Student: The target is a retropepsin-like aspartic protease from Brevundimonas, possibly just one domain of it: MGPEIWVSGPIIQIGMSGPGEASESLEALIDTGASTICIDRRVALRLGLQSVDQTTMEVADGSRIPSTIYAARVTIPELGFNDWERVAAIEMEHPSNRVLLGRSFLRHFITSYNGRDARFHYHRLGPPIYEDWDG

The starting design is a 90-residue minibinder: QSLSSSKPLKITAEIDPDGNLTLKSKNKELKLSFSEELKDLPIDAKKALRFVSDDGSMEVDLFIYENENVGILEFKSGKLYAADIKYLKR

The predicted pose of the binder on its target:
């Protein structure tokens, strides 16, 4: 059902856009260690994303830094995912991990990883997002 | 532009002269009354307005940015939508 993730780890291609016309196809890493969807700050700027919150994030050395929360549209046709999500902007070093798909994204699925063949399988826990004013 | 079978990419947010909000999408309309202006703004927002339904069951925040014709709606449930904002005149 879900897309096949091979060799390079749990990488999936996603579409991301803001309210304007700009959009990008991005490499996204499944990351159960992250609580939210995280993007590189440069992606937020290139897409003209609009902020909806400010928070603090604890980085590896234990220090806390401010992080802006943006609204972004995330599309993954293979998974039937098409929704506006909160995404946290952080500074990322490695280009191949420009998006982290954390638990706020993963809660929509049962996800299994077969380490022998390096495949991820996704099972959507609910119907696709429908037109609804908060249910 | 739109994945028409799931969620609308944007909805229309009409602000009437009294400051109240009507949300419109395809065949849906939701009327909400202005409740308050929020003071703690996200870094790029110029204004944040809270609206509530007549029975108090729905609450939505509208974030307005440099381009006042485009905004973000956030429902109390956490659901987000992009909005085209129209300011109605009497």
């Amino acid at each position: 059902m879900g897309p096949e993730i091979w060799v390079s780890g749990p990488i999936i291609q996603i579409g991301m856009s803001g309210p304007g016309e700009a959009s990008e196809s991005l490499e996204a890493l499944i990351d159960t260690g992250a609580s939210t969807i995280c993007i590189d700050r440069r992606v937020a700027l290139r897409l003209g994303l609009q902020s909806v919150d400010q928070t603090t994030m604890e980085v590896a050395d234990g220090s806390r830094i401010p992080s802006t929360i943006y609204a972004a549209r995330v599309t993954i046709p293979e998974l039937g995912f098409n929704d506006w999500e909160r995404v946290a902007a952080i500074e990322m070093e490695h280009p191949s991990n420009r998006v982290l798909l954390g638990r706020s994204f993963l809660r929509h699925f049962i996800t299994s990883y077969n380490g022998r063949d390096a495949r991820f399988h996704y099972h959507r826990l609910g119907p696709p997002i429908y037109e609804d004013w908060d249910g | 532009q739109s994945l028409s079978s799931s969620k609308p990419l944007k909805i229309t947010a009409e602000i009437d002269p009294d400051g109240n909000l009507t949300l419109k999408s395809k065949n849906k309309e939701l009327k909400l009354s202005f409740s308050e202006e929020l003071k703690d703004l996200p870094i790029d927002a110029k204004k944040a307005l809270r609206f509530v339904s007549d029975d108090g069951s729905m609450e939505v925040d509208l974030f307005i940015y440099e381009n006042e014709n485009v905004g973000i709606l956030e429902f109390k449930s956490g659901k987000l939508y992009a909005a085209d904002i129209k300011y109605l005149k009497r």

Where do they meet?

Tutor: The structures and effects here all come from computation, not from experiment. Binder residues P42, D44, F63, Y65 and I72 meet the target stretch from Q50 to D53. Binder L80 and A82 lie against target W84, and binder E74 forms a salt bridge with target R86. The target's loop residue W133 rests among binder I11, L23, S25, K28, L30 and F75.

Student: What does the first step, I11V+A82P, do to the binder?

Tutor: The modelled interface improves, and both edits enter the parent sequence, on which the next step builds. In strand 1, the shorter valine only grazes target W133, where isoleucine packs against it. In strand 7, proline keeps alanine's contact with target W84. Its ring may fit the indole better, but neither edit can be credited alone.

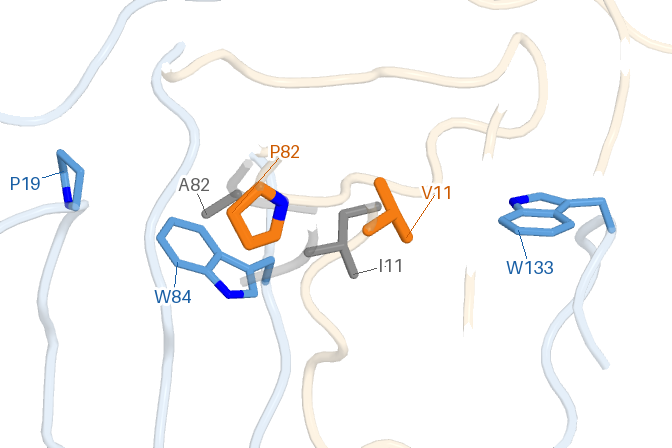
I11V+A82P, with old side chains in gray, new ones in orange, and target P19, W84 and W133 in blue. Only one of the repeated predictions is pictured each time, with dashes for its possible hydrogen bonds; the text goes by what most predictions agree on, which may be fewer bonds.

Student: What about K24R+D44E?

Tutor: The predicted effect is strongly negative, so the parent sequence stays. Binder K24 hardly reaches target W133, while the backbone of binder D44 hydrogen-bonds to target S51. Both edits preserve charge, yet the variant has no reliable placement on the target. Glutamate may be too long for its loop, though arginine could also be responsible.

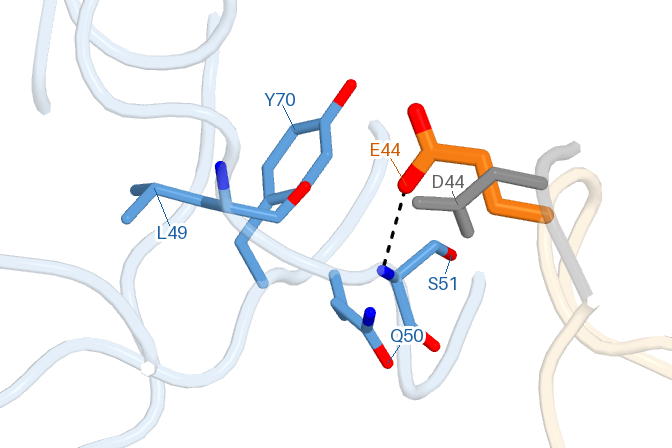
D44E beside target L49, Q50, S51 and Y70.

Student: And L3E?

Tutor: This is expected to be a much weaker binder, and it is dropped. Binder L3 sits in a loop with no lasting target contact, yet glutamate there leaves the binding arrangement uncertain. The contacts don't explain this.

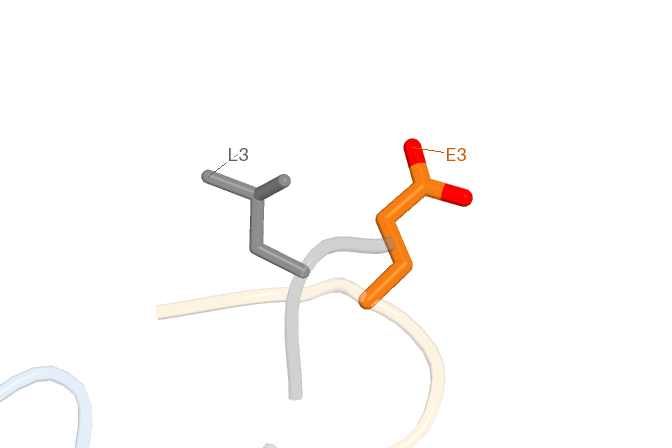
L3E laid onto the parent's pose, with no target residue close enough to draw.

Student: How does S6Y fare?

Tutor: The predicted effect is neutral, and the edit isn't kept. The binder's loop serine hydrogen-bonds to target R124, whereas tyrosine bonds through its backbone to target N82. That looks like an even trade.

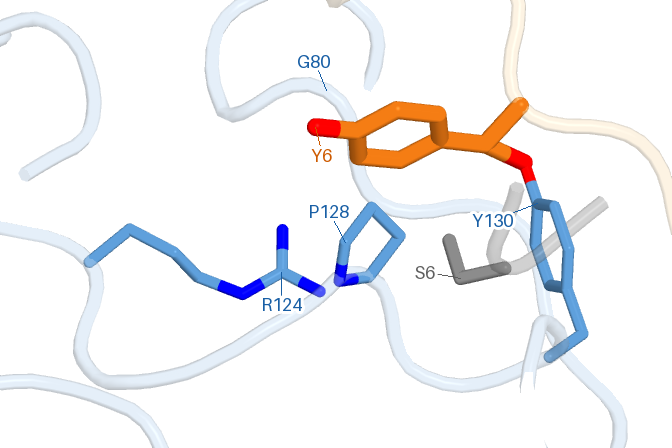
S6Y near target G80, R124, P128 and Y130, with the old binder laid onto the new pose.

Student: What happens with P42R?

Tutor: The modelled interface deteriorates sharply, so proline stays. This binder loop residue lies against target S51, V52 and D53, and with arginine no credible complex emerges. A long, charged side chain probably cannot reproduce the compact ring's fit or its restraint on the backbone.

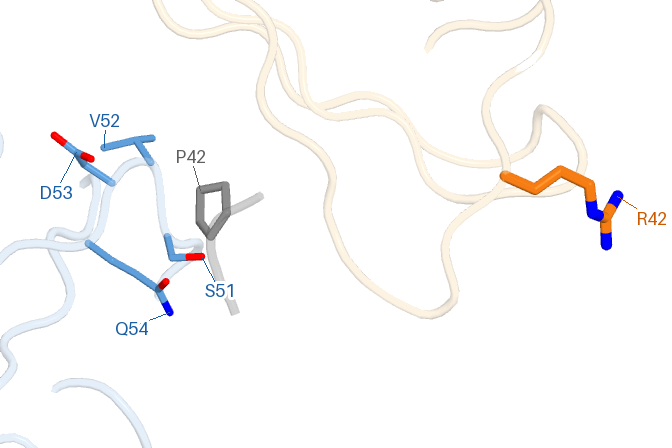
P42R laid onto the parent's pose, beside target S51, V52, D53 and Q54.

Student: The next step is S5M+A45Q. What changes?

Tutor: The modelled interface is about as good as before, and neither loop edit is kept. Methionine reaches target P77 and G80, where serine has no stable partner. Glutamine turns alanine's faint contact with target S51 into a hydrogen bond to that residue's backbone. Binder L3 and L9 gain packing too, but binder K28, P42 and Y81 lose contacts with target W133, V52 and D134, respectively. The gains and losses may cancel.

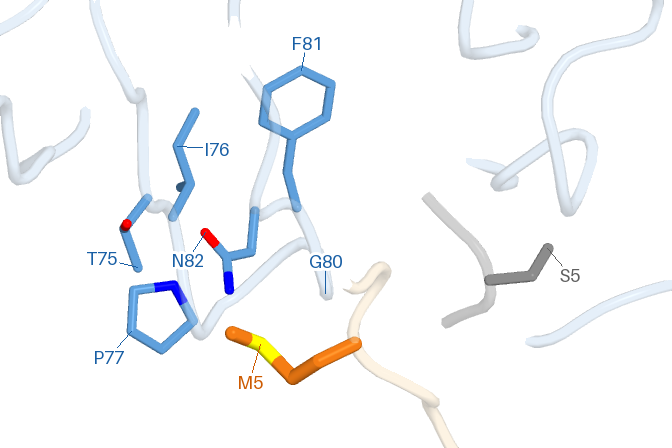
S5M near target P77, G80 and their neighbours, with the old binder laid onto the new pose.

Student: And D44E+F75H?

Tutor: The predicted effect is very negative, and the pair is discarded. In the parent sequence, D44 bonds to target S51, and F75 in strand 6 lies against target W133. The variant cannot be placed with confidence. Histidine is smaller and more polar than phenylalanine, so it may suit tryptophan less well. D44E is again suspect, but isn't isolated.

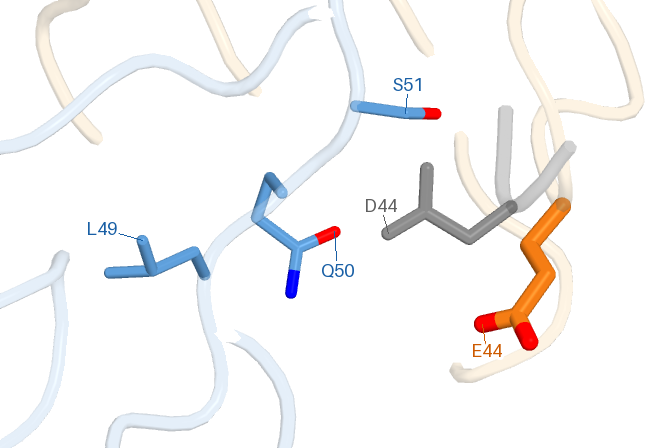
D44E with target L49, Q50 and S51.

Student: What does F75Q do by itself?

Tutor: It is expected to give a far weaker binder, so phenylalanine remains. A flexible, polar amide replaces the ring against target W133, and no dependable complex is predicted. This single edit suggests that the tryptophan needs a broad nonpolar partner here.

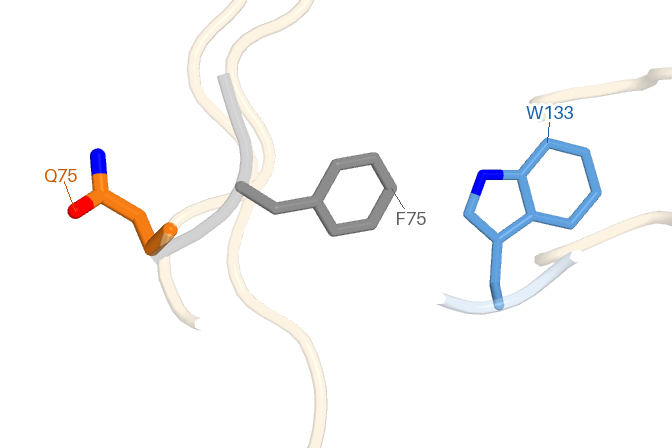
F75Q laid onto the parent's pose, next to target W133.

Student: What about P42I?

Tutor: The modelled interface deteriorates severely, and the edit is rejected. Proline's packing on target S51, V52 and D53 gives way to an uncertain arrangement. Since nonpolar isoleucine fares like arginine, proline's shape or backbone geometry is probably what matters.

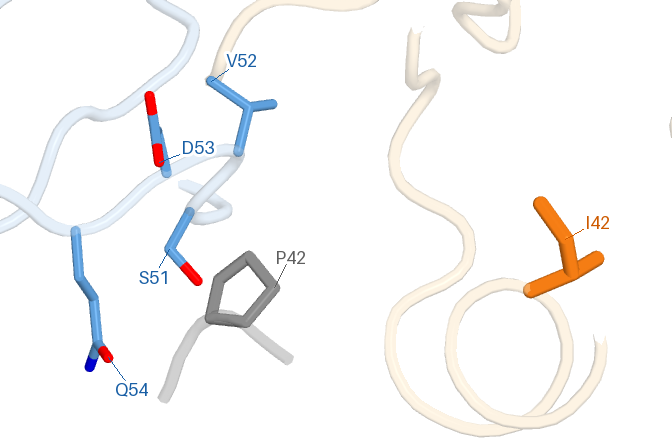
P42I laid onto the parent's pose, with target S51 through Q54.

Student: And next door, I43P?

Tutor: This is expected to be a stronger binder, and it becomes the parent sequence. Isoleucine only skims target S51, Q54 and T68, whereas proline settles against Q54 and T68. Consecutive prolines restrict a backbone considerably, which may hold this binder loop in a shape that matches the target's strands.

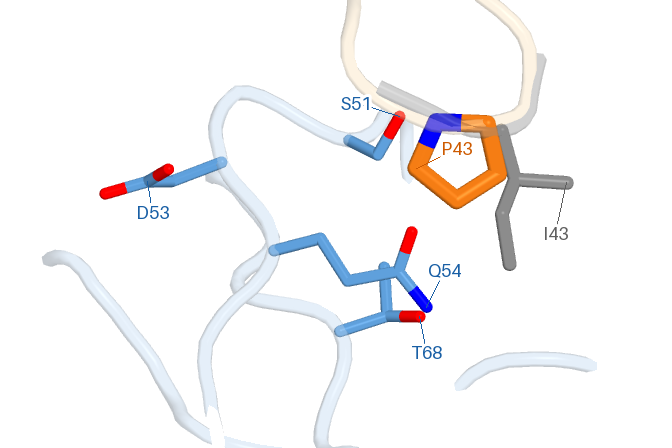
I43P among target S51, D53, Q54 and T68.

Student: How does S25E+P43E compare with that?

Tutor: The predicted effect is negative, so neither edit stays. In binder strand 2, glutamate contacts target W133 as serine does. At binder position 43, a hydrogen bond to target T68 replaces the packing on Q54 and T68. The binder also shifts, and its K28 loses contact with target D134. Losing proline is a plausible cause, but so is placing a charge beside the tryptophan.

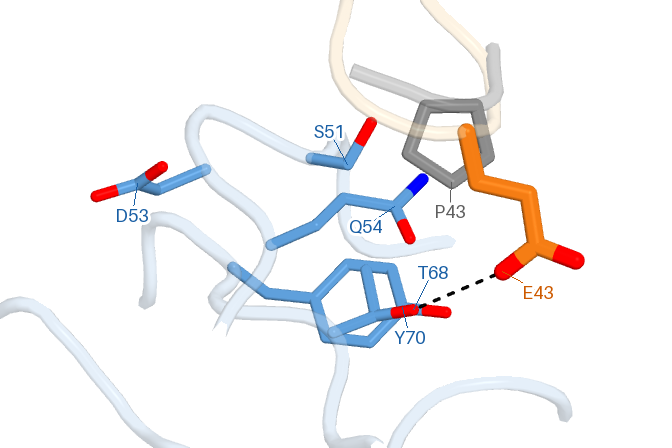
P43E with target S51, D53, Q54, T68 and Y70.

Student: What comes of K7R?

Tutor: Predicted binding is essentially unchanged, and lysine is retained. That binder loop lysine just brushes target N82, while arginine forms salt bridges with target D83 and D134 and packs against the latter. Pairing charges means stripping water from them, which may offset the attraction.

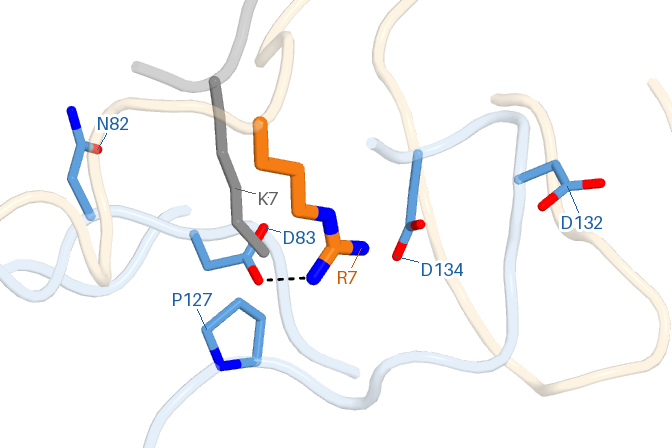
K7R near target N82, D83, P127, D132 and D134.

Student: And L30K+P82F?

Tutor: The modelled interface deteriorates, leaving the parent sequence in place. Lysine in binder strand 3 keeps leucine's contact with target W133, and phenylalanine adds target P19 to proline's contact with W84. Binder K28, however, loses target D134. Either the new charge or the larger ring could be the cost.

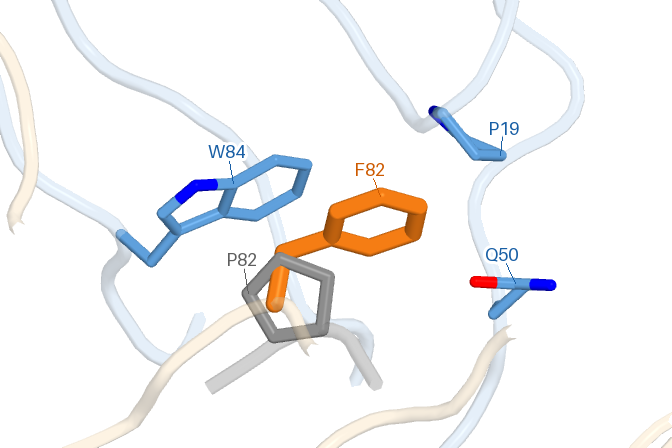
P82F beside target P19, Q50 and W84.

Student: What does P43N do?

Tutor: A weaker binder is expected, so proline is kept. Asparagine hydrogen-bonds through its backbone to target Q54 but gives up the packing on Q54 and T68. As with glutamate here, a polar bond seems not to repay the loss of proline's fit and rigidity.

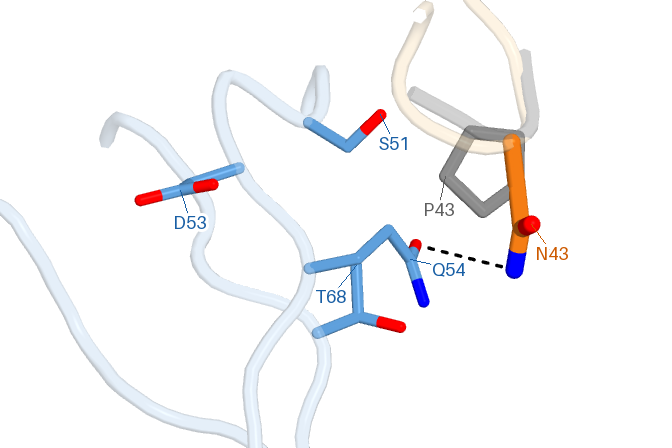
P43N facing target S51, D53, Q54 and T68.

Student: How about P8L+D44N?

Tutor: This step's predicted effect is negative, and it isn't carried forward. Leucine reaches target R73 and W84 from a loop position where proline has no regular contact. But binder D44, which by now hydrogen-bonds to target S51 through both backbone and side chain, becomes an asparagine with no persistent contact. The carboxylate may be needed there, though the paired edit leaves that uncertain.

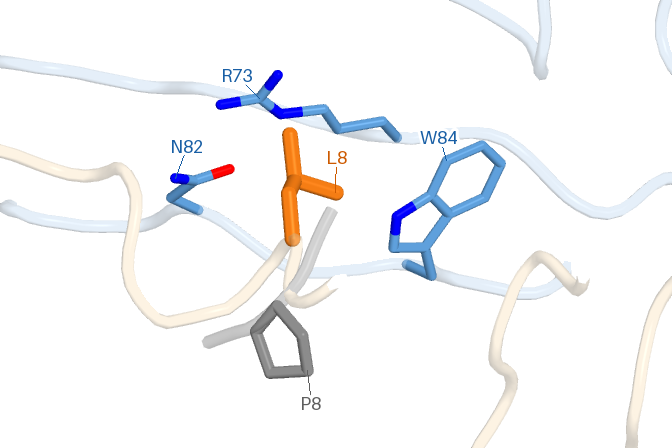
P8L near target R73, N82 and W84, with the old binder laid onto the new pose.

Student: And L3Q+Y65S?

Tutor: The variant is expected to be a weaker binder and is set aside. Glutamine loses leucine's marginal contact with target R124. Binder Y65, in a loop, lies against target Q50 and S51 and hydrogen-bonds to the S51 backbone, whereas serine scarcely reaches Q50. Binder D44 also loses its bonds to target S51, although binder S77 gains contact with target Y130. The tyrosine may help hold this region together.

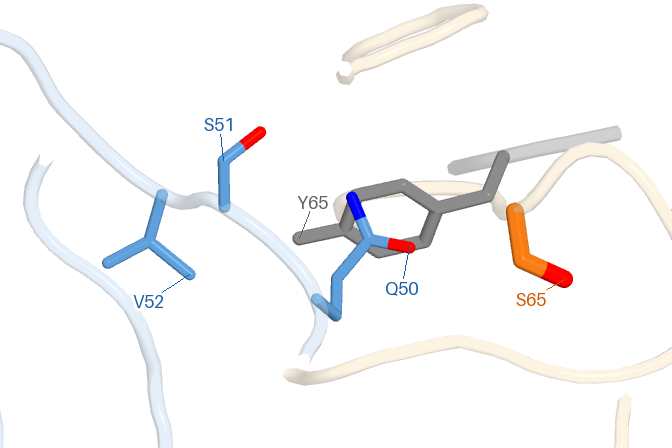
Y65S beside target Q50, S51 and V52.

Student: What about Y65L alone?

Tutor: The modelled interface deteriorates greatly, with no trustworthy placement of the binder, so tyrosine stays. Leucine offers neither a flat ring for target Q50 and S51 nor a hydroxyl for the S51 backbone. Together with serine, it suggests that tyrosine's reach and chemistry both count, though the contacts don't explain why this step costs more.

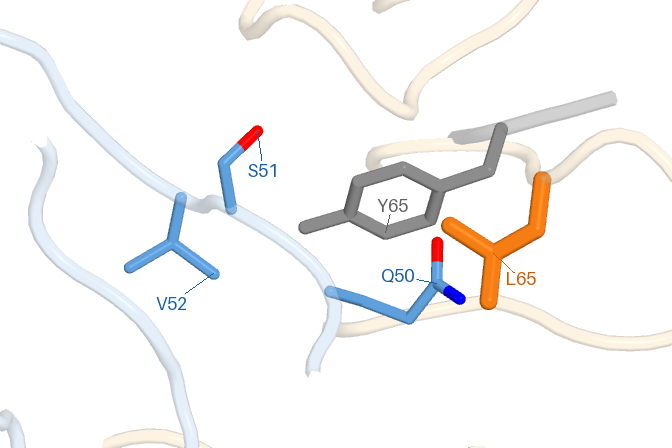
Y65L with target Q50, S51 and V52.

Student: What is the effect of F63V?

Tutor: The predicted effect is large and negative, and the edit is dropped. Phenylalanine in binder strand 5 covers target V52, while valine only brushes target S51. The binder moves, and its D44 side chain loses its hydrogen bonds to S51. Valine is probably too short to fill the space, so the damage spreads to nearby polar contacts.

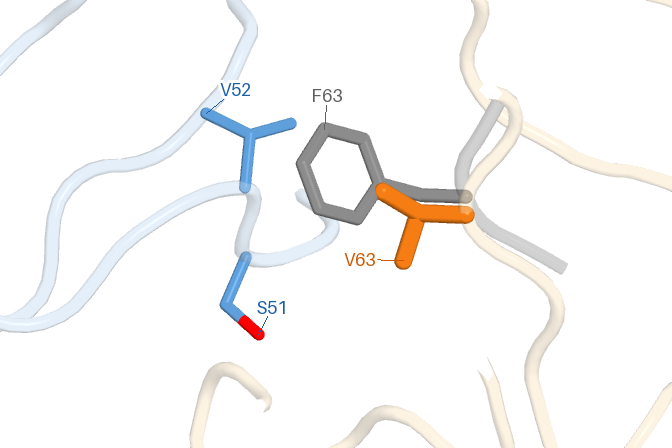
F63V next to target S51 and V52.

Student: And E29N+F75L?

Tutor: A much weaker binder is expected, and the parent sequence stands. Binder E29, in strand 3, has only a glancing contact with target W133, while binder F75 packs against it. The variant finds no convincing position. Leucine is nonpolar, so the result hints that an aromatic ring matters, but E29N may contribute.

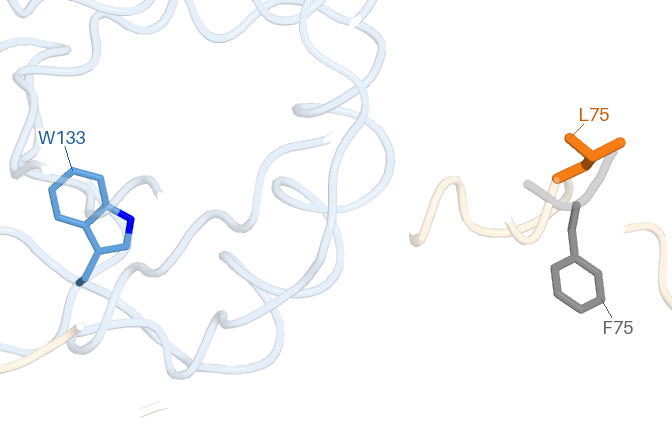
F75L beside target W133.

Student: Which design is best overall?

Tutor: The one carrying I11V+I43P+A82P. It is expected to be a much stronger binder than the starting design, and its interface is predicted with confidence: QSLSSSKPLKVTAEIDPDGNLTLKSKNKELKLSFSEELKDLPPDAKKALRFVSDDGSMEVDLFIYENENVGILEFKSGKLYPADIKYLKR

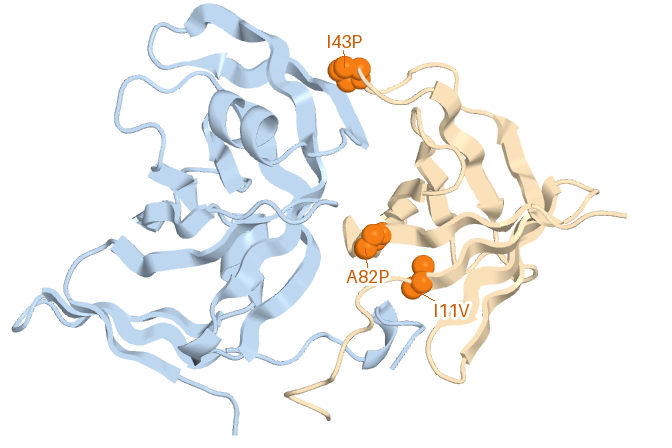
The whole final complex, with the target pale blue, the binder pale orange, and the side chains from I11V+I43P+A82P as orange spheres.

Student: So what does this target want from a binder?

Tutor: Along target Q50 to Q54 and T68, the predictions favor a compact, rigid binder loop, with prolines at 42 and 43 and an aspartate at 44 bonding to target S51. They also favor large aromatic side chains nearby: binder F63 over target V52, and binder Y65 for both packing and a hydrogen bond to the target backbone.

Around target W133, they favor a largely nonpolar pocket with phenylalanine at binder position 75, joined in the best design by L23, S25, L30, M58 and Y81. Target W84 is met by binder L80 and P82, although the proline's benefit is seen only together with I11V. Binder E74 and K79 form salt bridges with target R86 and D83, but no step tests them.

The predictions disfavor replacing either of the binder's prolines at 42 and 43, shrinking its aromatic residues at 63, 65 or 75, and putting glutamate at position 3. Changing binder D44 also looks risky, on the evidence of paired edits. Extra contacts from binder positions 5 to 8 bring no predicted gain in these variants, so a close fit at the main patches appears to matter more than added contacts at the edge.